# Design review: a minibinder against translation initiation factor IF-1

A tyrosine next to a proline in a loop was the landmark of this site on translation initiation factor IF-1. The rest of the site combined hydrophobic strand residues with loops bearing asparagine and aspartate. All structures and outcomes here were computed, and none was checked by experiment.

Target sequence: MIPQFRRRRKKEKSNEERLREDLAQKKESNFLQVRGTVEELLPSAMFRVRLDNGHEVLAHLSGKMRMYRIRLLPGDAVTLEMTPYDLTKGRITYRH

Starting binder: SSNMLPAERAENLRYIRKAIRIIAELKRELAANKRAGNKDRAAELERRIRFTESILAIHRAKQ

In silico complex, binder last:
Amino acid sequence: MIPQFRRRRKKEKSNEERLREDLAQKKESNFLQVRGTVEELLPSAMFRVRLDNGHEVLAHLSGKMRMYRIRLLPGDAVTLEMTPYDLTKGRITYRH
Amino acid sequence: SSNMLPAERAENLRYIRKAIRIIAELKRELAANKRAGNKDRAAELERRIRFTESILAIHRAKQ
């Protein structure tokens, strides 16, 4: 088969590609970074976390942390990404 | 932390600015829903504003 470097001829972005990139960037820019402490391990690799502002959320590990097989224990300090548009969920991105 | 690295301080400032923009957006939505008489929606927006303000305060304290 032809192992060809991908063309990257002229990266002409379609309107759909530009919209997709804009939506992805907007979604990422709406996340806030919040620290907390793991209170409890829950089924299905979920965690109950108490945030530094006192709020309690259900959180899952980021894909990167799952790829590195990071394990959490009650008492671990973590950093989460959250959106204020859903105060019930968070994504754990780092264990301290 | 008082010993924050310059890159960490710059990142923290980006989160501060982001939280400020989100609060402004939520406050505009709150005002519109108060004018429309949507009491349940307004109460929810107030909770989100308070949550975001608490996060902003934490980031400001790190500066």
């Amino acid at each position: 088969m032809i192992p060809q470097f991908r063309r990257r001829r002229k990266k002409e972005k379609s309107n759909e590609e530009r919209l997709r990139e804009d939506l992805a960037q907007k979604k990422e820019s709406n996340f806030l970074q919040v620290r907390g402490t793991v209170e409890e391990l829950l089924p299905s690799a979920m965690f109950r976390v108490r945030l530094d502002n006192g709020h309690e959320v259900l959180a899952h590990l980021s894909g990167k942390m799952r790829m590195y097989r990071i394990r959490l224990l009650p008492g671990d300090a973590v950093t989460l990404e959250m959106t204020p548009y859903d105060l019930t969920k968070g994504r754990i991105t780092y264990r301290h | 932390s008082s010993n924050m690295l310059p890159a960490e301080r710059a990142e923290n400032l980006r989160y501060i600015r982001k939280a400020i923009r989100i609060i402004a957006e939520l406050k505009r939505e709150l005002a519109a829903n108060k004018r429309a008489g949507n009491k349940d929606r307004a109460a929810e927006l107030e909770r989100r504003i308070r949550f975001t303000e608490s996060i902003l305060a934490i980031h400001r304290a790190k500066q």

The binder met the target with two helices. Each variant was made from the template, meaning the best design so far, and compared with it. All replacements were in the binder.

## 1. Ile22 and Ile58

Bottom line on Ile22 to Leu with Ile58 to Leu: improved predicted binding. On the first helix, position 22 still lay against target Asn30, Leu32 and Pro84; on the second, position 58 still met target Asp52 and Asn53. Binder Leu26 gained target Pro84, while binder Tyr15 lost target Leu32. Branching farther from the backbone may have suited these helices, though neither replacement was isolated. This variant became the template.

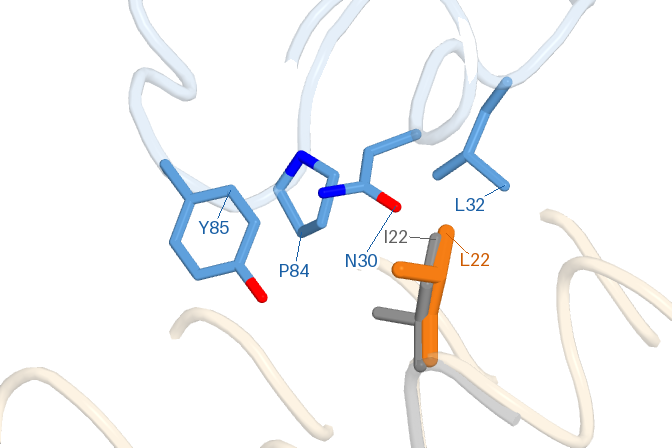
Ile22 to Leu, with the old side chain gray, the new one orange, and target Asn30, Leu32, Pro84 and Tyr85 blue. Here and below, any dashes link polar atoms that lie close in one sampled model; a bond that most other predictions lack is treated as absent in the text.

## 2. Arg48 and Ile55

The variant with Arg48 to Leu and Ile55 to Gln was predicted to bind far worse. It could not be placed reliably. In the template, these second-helix residues met target Pro84, Tyr85 and Leu87 (position 48) and target Val34 and Asn53 (position 55). A polar amide beside that valine may have been costly.

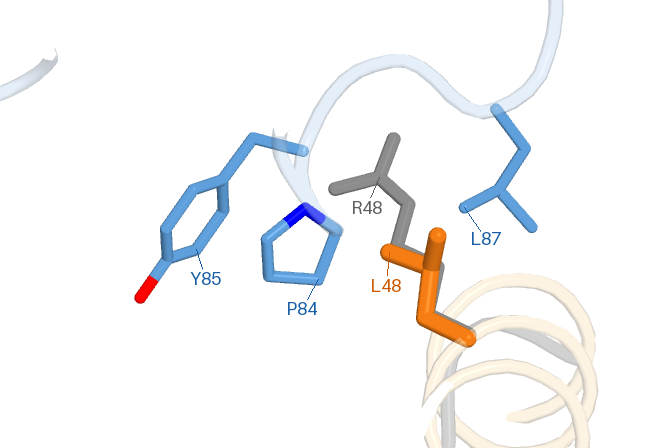
Arg48 to Leu, overlaid on the template pose, near target Pro84, Tyr85 and Leu87.

## 3. Arg21 and Thr52

Effect on affinity, Arg21 to Val with Thr52 to Trp: none expected. Position 21 lost its hydrogen bonds to target Asn30 and the Ser29 backbone. Position 52 extended its reach from target Leu32 to Val34, Pro84 and Leu87, but binder Leu22 and Leu26 lost some packing. Gains and losses may have cancelled, and the template stayed.

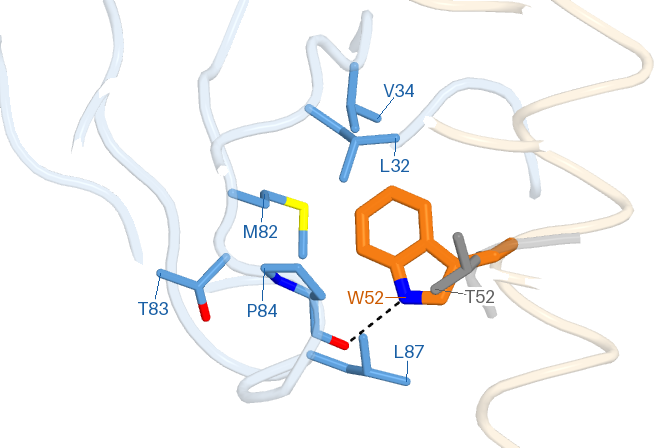
Thr52 to Trp among target Leu32, Val34, Pro84 and Leu87.

## 4. Tyr15

Bottom line on Tyr15 to Phe: much poorer predicted binding. The first-helix ring still touched target Gln33 and added Leu32, but without its hydroxyl the hydrogen bond to Gln33 was gone. Binder Ser54 also lost packing against target Asn53. The polar contact apparently mattered more than extra hydrophobic contact.

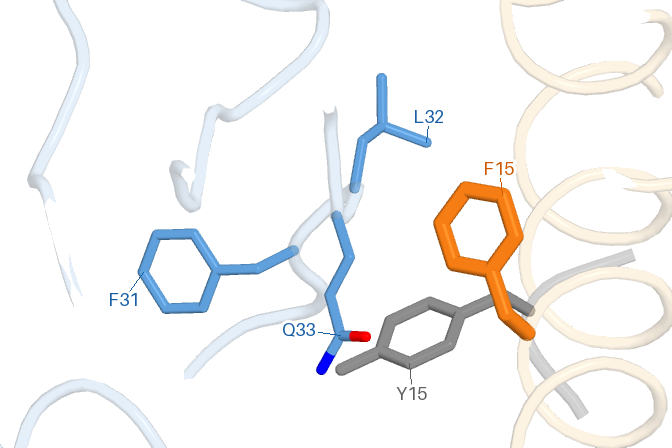
Tyr15 to Phe beside target Phe31, Leu32 and Gln33.

## 5. Leu58

The Leu58 to Val variant was predicted to bind far worse. Contact with target Asp52 and Asn53 disappeared, as did the packing of binder Ser54 against that asparagine. Valine was probably too short to reach a loop that both leucine and isoleucine had touched.

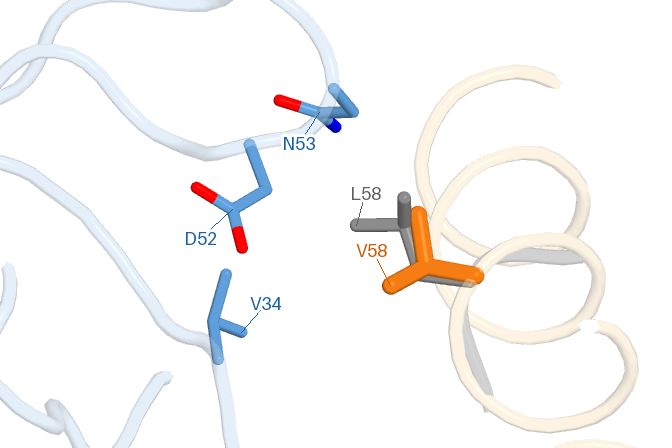
Leu58 to Val near target Val34, Asp52 and Asn53.

## 6. Phe51

Expected effect on affinity, Phe51 to Thr: strongly detrimental. The second-helix ring had nestled among target Leu51, His55, Met82 and Leu87, and without it no dependable binding mode emerged. Small, polar threonine presumably could not fill this largely hydrophobic pocket.

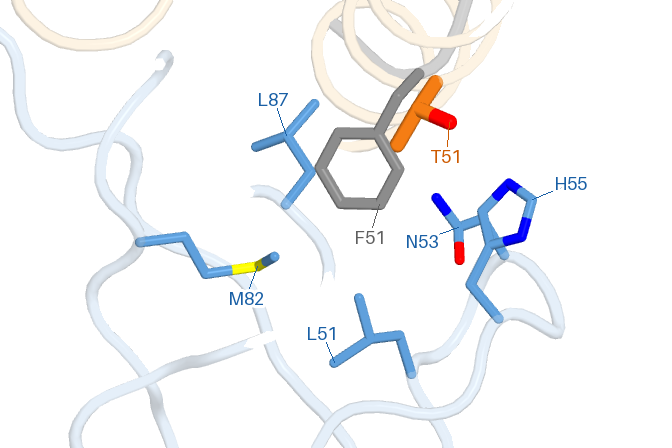
Phe51 to Thr among target Leu51, His55, Met82 and Leu87.

## 7. Arg21, Glu29 and Phe51

Bottom line on Arg21 to Leu, Glu29 to Ile and Phe51 to Leu: much poorer predicted binding. Placement became uncertain. Binder Glu29 had made no lasting contact, so the arginine's hydrogen bonds and especially the aromatic ring were the likelier losses to matter.

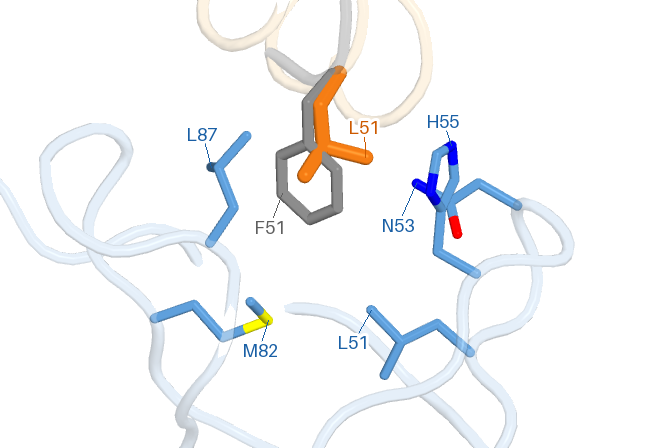
Phe51 to Leu, overlaid on the template pose, among target Leu51, His55, Met82 and Leu87.

## 8. Phe51 and Leu58

The variant with Phe51 to Ile and Leu58 to Ile was predicted to bind far worse. It had no trustworthy orientation. Isoleucine at 58 had reached the target in the starting design, which cast suspicion on position 51, where hydrophobicity alone seemed insufficient.

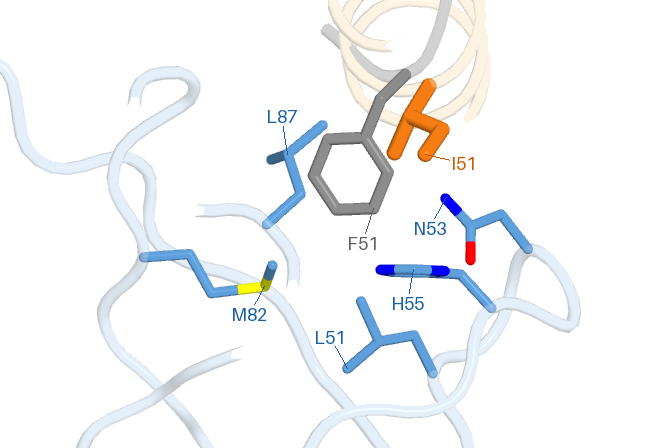
Phe51 to Ile among target Leu51, His55, Met82 and Leu87.

## 9. Tyr15, Arg47 and Phe51

Expected effect on affinity, Tyr15 to Ala, Arg47 to Met and Phe51 to Leu: strongly detrimental. The complex could not be modelled with confidence. Binder Arg47 had only grazed target Leu87, so removing the pocket ring and the hydrogen bond to target Gln33 probably weighed more.

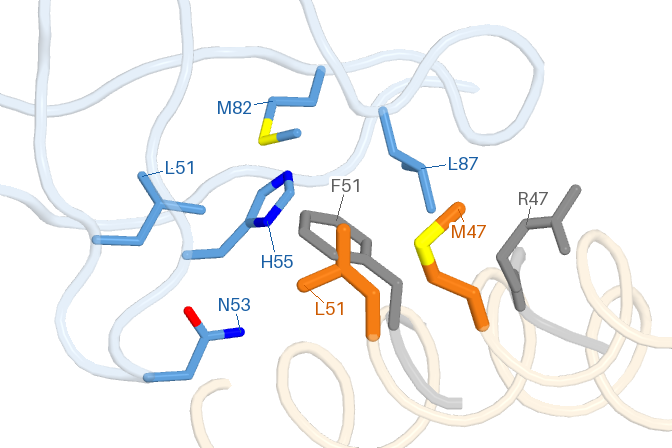
Phe51 to Leu and Arg47 to Met, with target Leu51, His55, Met82 and Leu87.

## 10. Tyr15, Phe51 and Ser54

Bottom line on Tyr15 to Gln, Phe51 to Asn and Ser54 to His: much poorer predicted binding. No reliable arrangement emerged. Asparagine likely suited the hydrophobic pocket poorly, and histidine may have crowded target Asn53, the serine's hydrogen-bond partner. The glutamine's effect could not be separated.

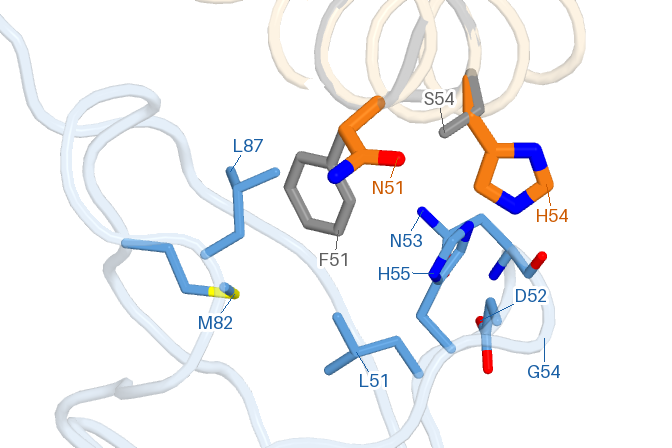
Phe51 to Asn and Ser54 to His, overlaid on the template pose, near target Leu51, Asn53, His55 and Met82.

## 11. Arg47

The Arg47 to Lys variant was predicted to bind about as well. Both positively charged side chains only brushed target Leu87, suggesting a peripheral position. Binder Tyr15 regained target Leu32, but the template stayed.

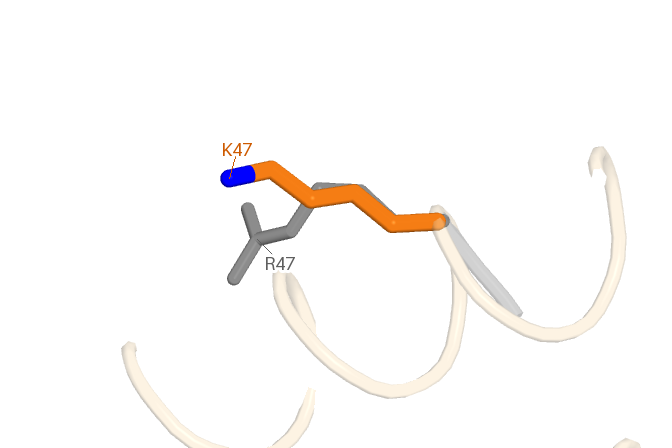
Arg47 to Lys, with no target residue near enough to draw.

## 12. Leu22 and Phe51

Expected effect on affinity, Leu22 to Tyr with Phe51 to Met: strongly detrimental. The binder's placement was doubtful. Flexible methionine may have been a poor substitute for a flat ring, or tyrosine too bulky against target Asn30, Leu32 and Pro84.

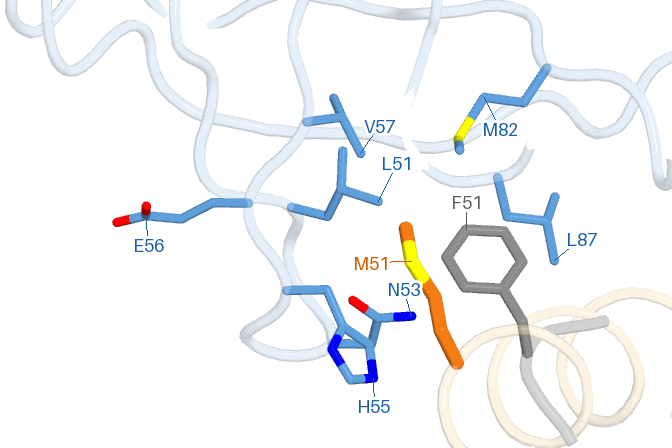
Phe51 to Met among target Leu51, His55, Met82 and Leu87.

## 13. Arg21 and Ile55

Bottom line on Arg21 to Tyr with Ile55 to Phe: much poorer predicted binding. No convincing complex formed. Losing the arginine had been tolerated in variant 3, so a ring crowding target Val34 and Asn53 was a plausible, unproven cause.

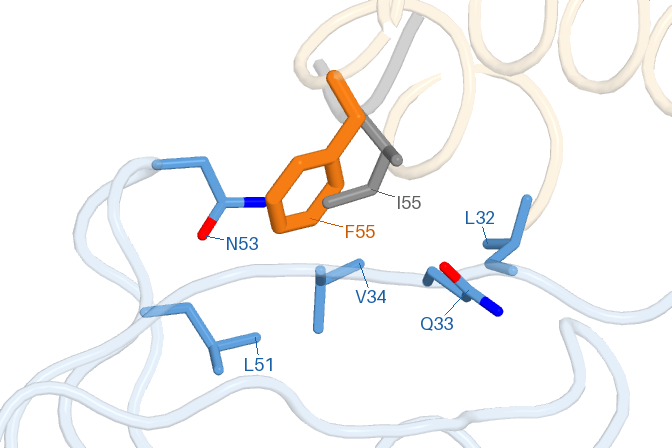
Ile55 to Phe near target Leu32, Val34 and Asn53.

## 14. Arg21, Ser54 and His59

The variant with Arg21 to Ser, Ser54 to His and His59 to Thr was predicted to bind far worse. Its orientation was unresolved. The original side chains had hydrogen-bonded to target Ser29 and Asn30, to Asn53, and to the Gln33 backbone, respectively. Disturbing them together may have removed too much polar anchoring.

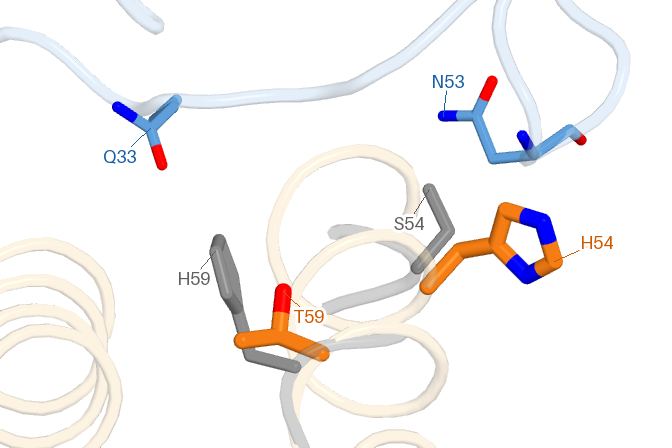
Ser54 to His and His59 to Thr, overlaid on the template pose, with target Gln33 and Asn53.

## 15. Tyr15, Lys18 and Leu26

Expected effect on affinity, Tyr15 to Trp, Lys18 to Leu and Leu26 to Lys: strongly detrimental. These first-helix changes left no reliable fit. Position 15 gave up its hydroxyl, position 18 lost the amine that bonded to the target Phe31 backbone, and position 26 became charged where it had met target Pro84 and Tyr85. Any of these could have contributed.

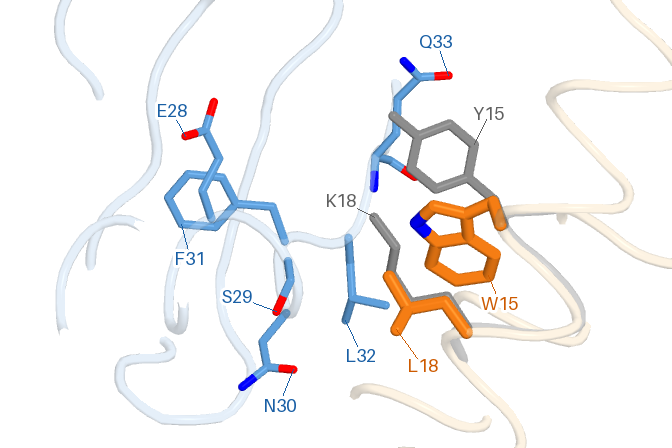
Tyr15 to Trp and Lys18 to Leu, overlaid on the template pose, near target Ser29, Phe31, Leu32 and Gln33.

## 16. Arg48

Bottom line on Arg48 to Gln: improved predicted binding. Glutamine preserved the packing against target Pro84, Tyr85 and Leu87. Binder Lys18 gained a hydrogen bond to the target Glu28 backbone, and binder Phe51 reached target Leu32. A shorter, neutral but still polar side chain may have let the helices settle better. This variant became the template.

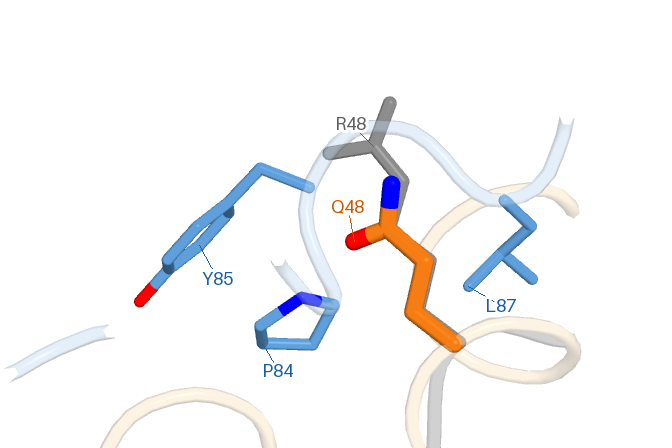
Arg48 to Gln beside target Pro84, Tyr85 and Leu87.

## 17. Tyr15, Ala24 and Ile55

The variant with Tyr15 to Gln, Ala24 to Gly and Ile55 to Val was predicted to bind better. Binder Gln15 hydrogen-bonded to the target Gln33 backbone, supplying a polar link that phenylalanine had lacked. Binder Val55 kept target Leu32 and Val34 but released Asn53, while binder Gly24 made no persistent contact.

Binder Glu11 gained a hydrogen bond to target Gln33, and target Leu32 traded binder Phe51 and Thr52 for Lys18 and Ala19. Closer engagement of the first helix may explain the gain, but no single replacement could be credited. All three entered the template.

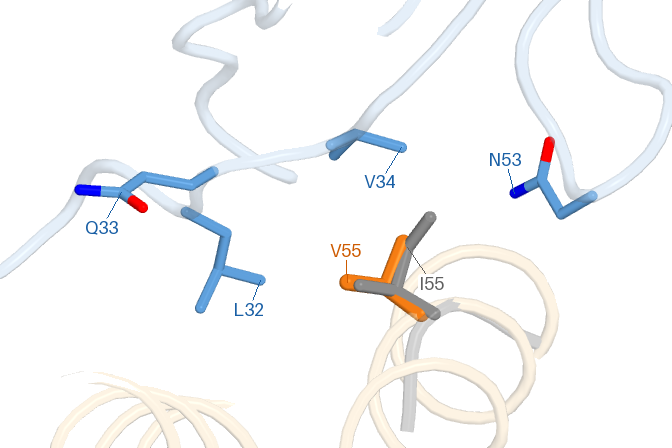
Ile55 to Val near target Leu32, Gln33, Val34 and Asn53.

## 18. Lys34 and Asp40

Effect on affinity, Lys34 to Arg with Asp40 to Arg: none expected. Neither position engaged the target steadily, before or after. Binder Gln48 lost a hydrogen bond to the target Pro84 backbone without evident cost. The template stayed.

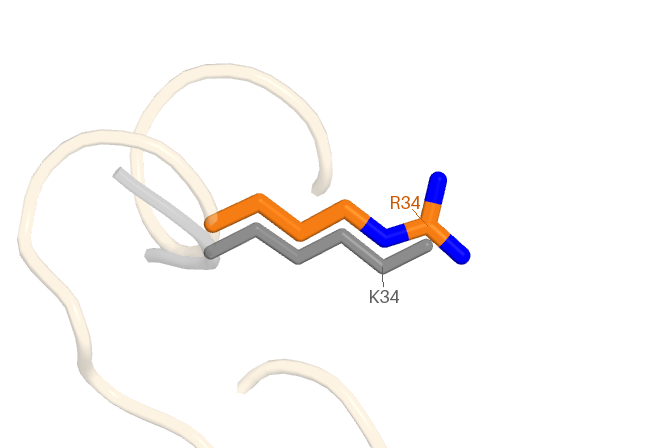
Lys34 to Arg, with no target residue near enough to draw.

## 19. Glu29

Bottom line on Glu29 to Ile: predicted binding essentially unaffected. Either side chain only skimmed target Tyr85. New contacts appeared elsewhere, including a salt bridge from binder Lys18 to target Glu28, and why they brought no benefit was unclear. The replacement was not kept.

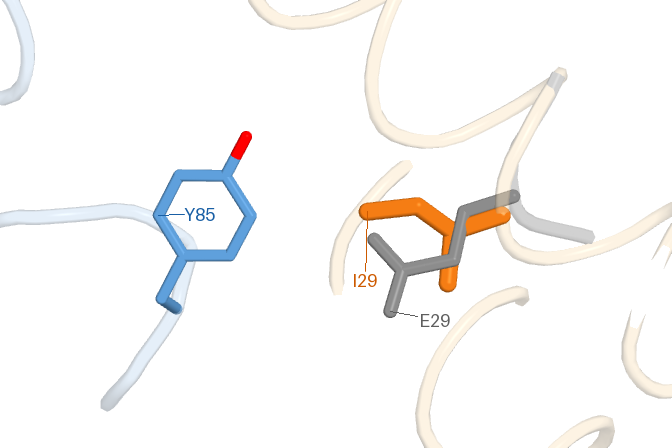
Glu29 to Ile beside target Tyr85.

## The resulting design

Variant 17 was best overall and was predicted to bind far better than the start. It carried Tyr15 to Gln, Ile22 to Leu, Ala24 to Gly, Arg48 to Gln, Ile55 to Val and Ile58 to Leu.

Final binder: SSNMLPAERAENLRQIRKAIRLIGELKRELAANKRAGNKDRAAELERQIRFTESVLALHRAKQ

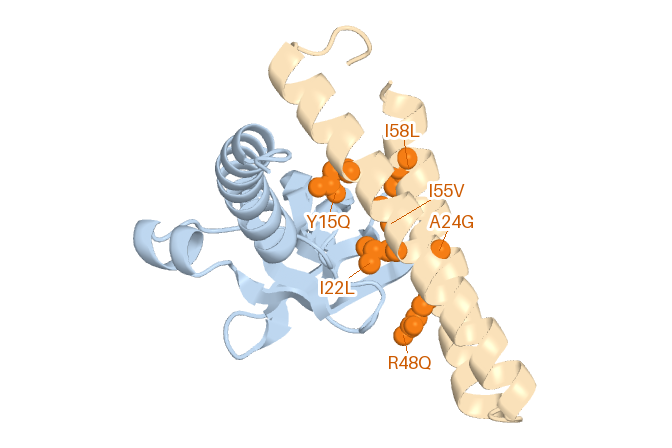
The final complex, with the target pale blue, the binder pale orange and side chains changed from the start as orange spheres.

## What IF-1 wants from a binder

The predictions favored phenylalanine at binder position 51, seated among target Leu51, His55, Met82 and Leu87. Every variant lacking it fared far worse, although only threonine was tested alone. Around it they favored aliphatic side chains: leucines at 22 and 26 by target Pro84, valine or isoleucine at 55 against target Leu32 and Val34, and leucine at 58 to reach target Asp52 and Asn53.

Among polar contacts, they favored a hydrogen-bonding glutamine or tyrosine at binder position 15 for target Gln33, and glutamine over arginine at 48. The best design also had hydrogen bonds from binder Glu11, Lys18, Arg21, Ser54 and His59, and from binder Glu25 to target Tyr85, none tested individually.

The clearest replacements to avoid were phenylalanine at 15, valine at 58 and removal of the ring at 51. Glutamine or phenylalanine at 55 and histidine at 54 were suspect, but appeared only in combinations. Changes confined to peripheral binder positions 29, 34, 40 and 47 offered no predicted gain.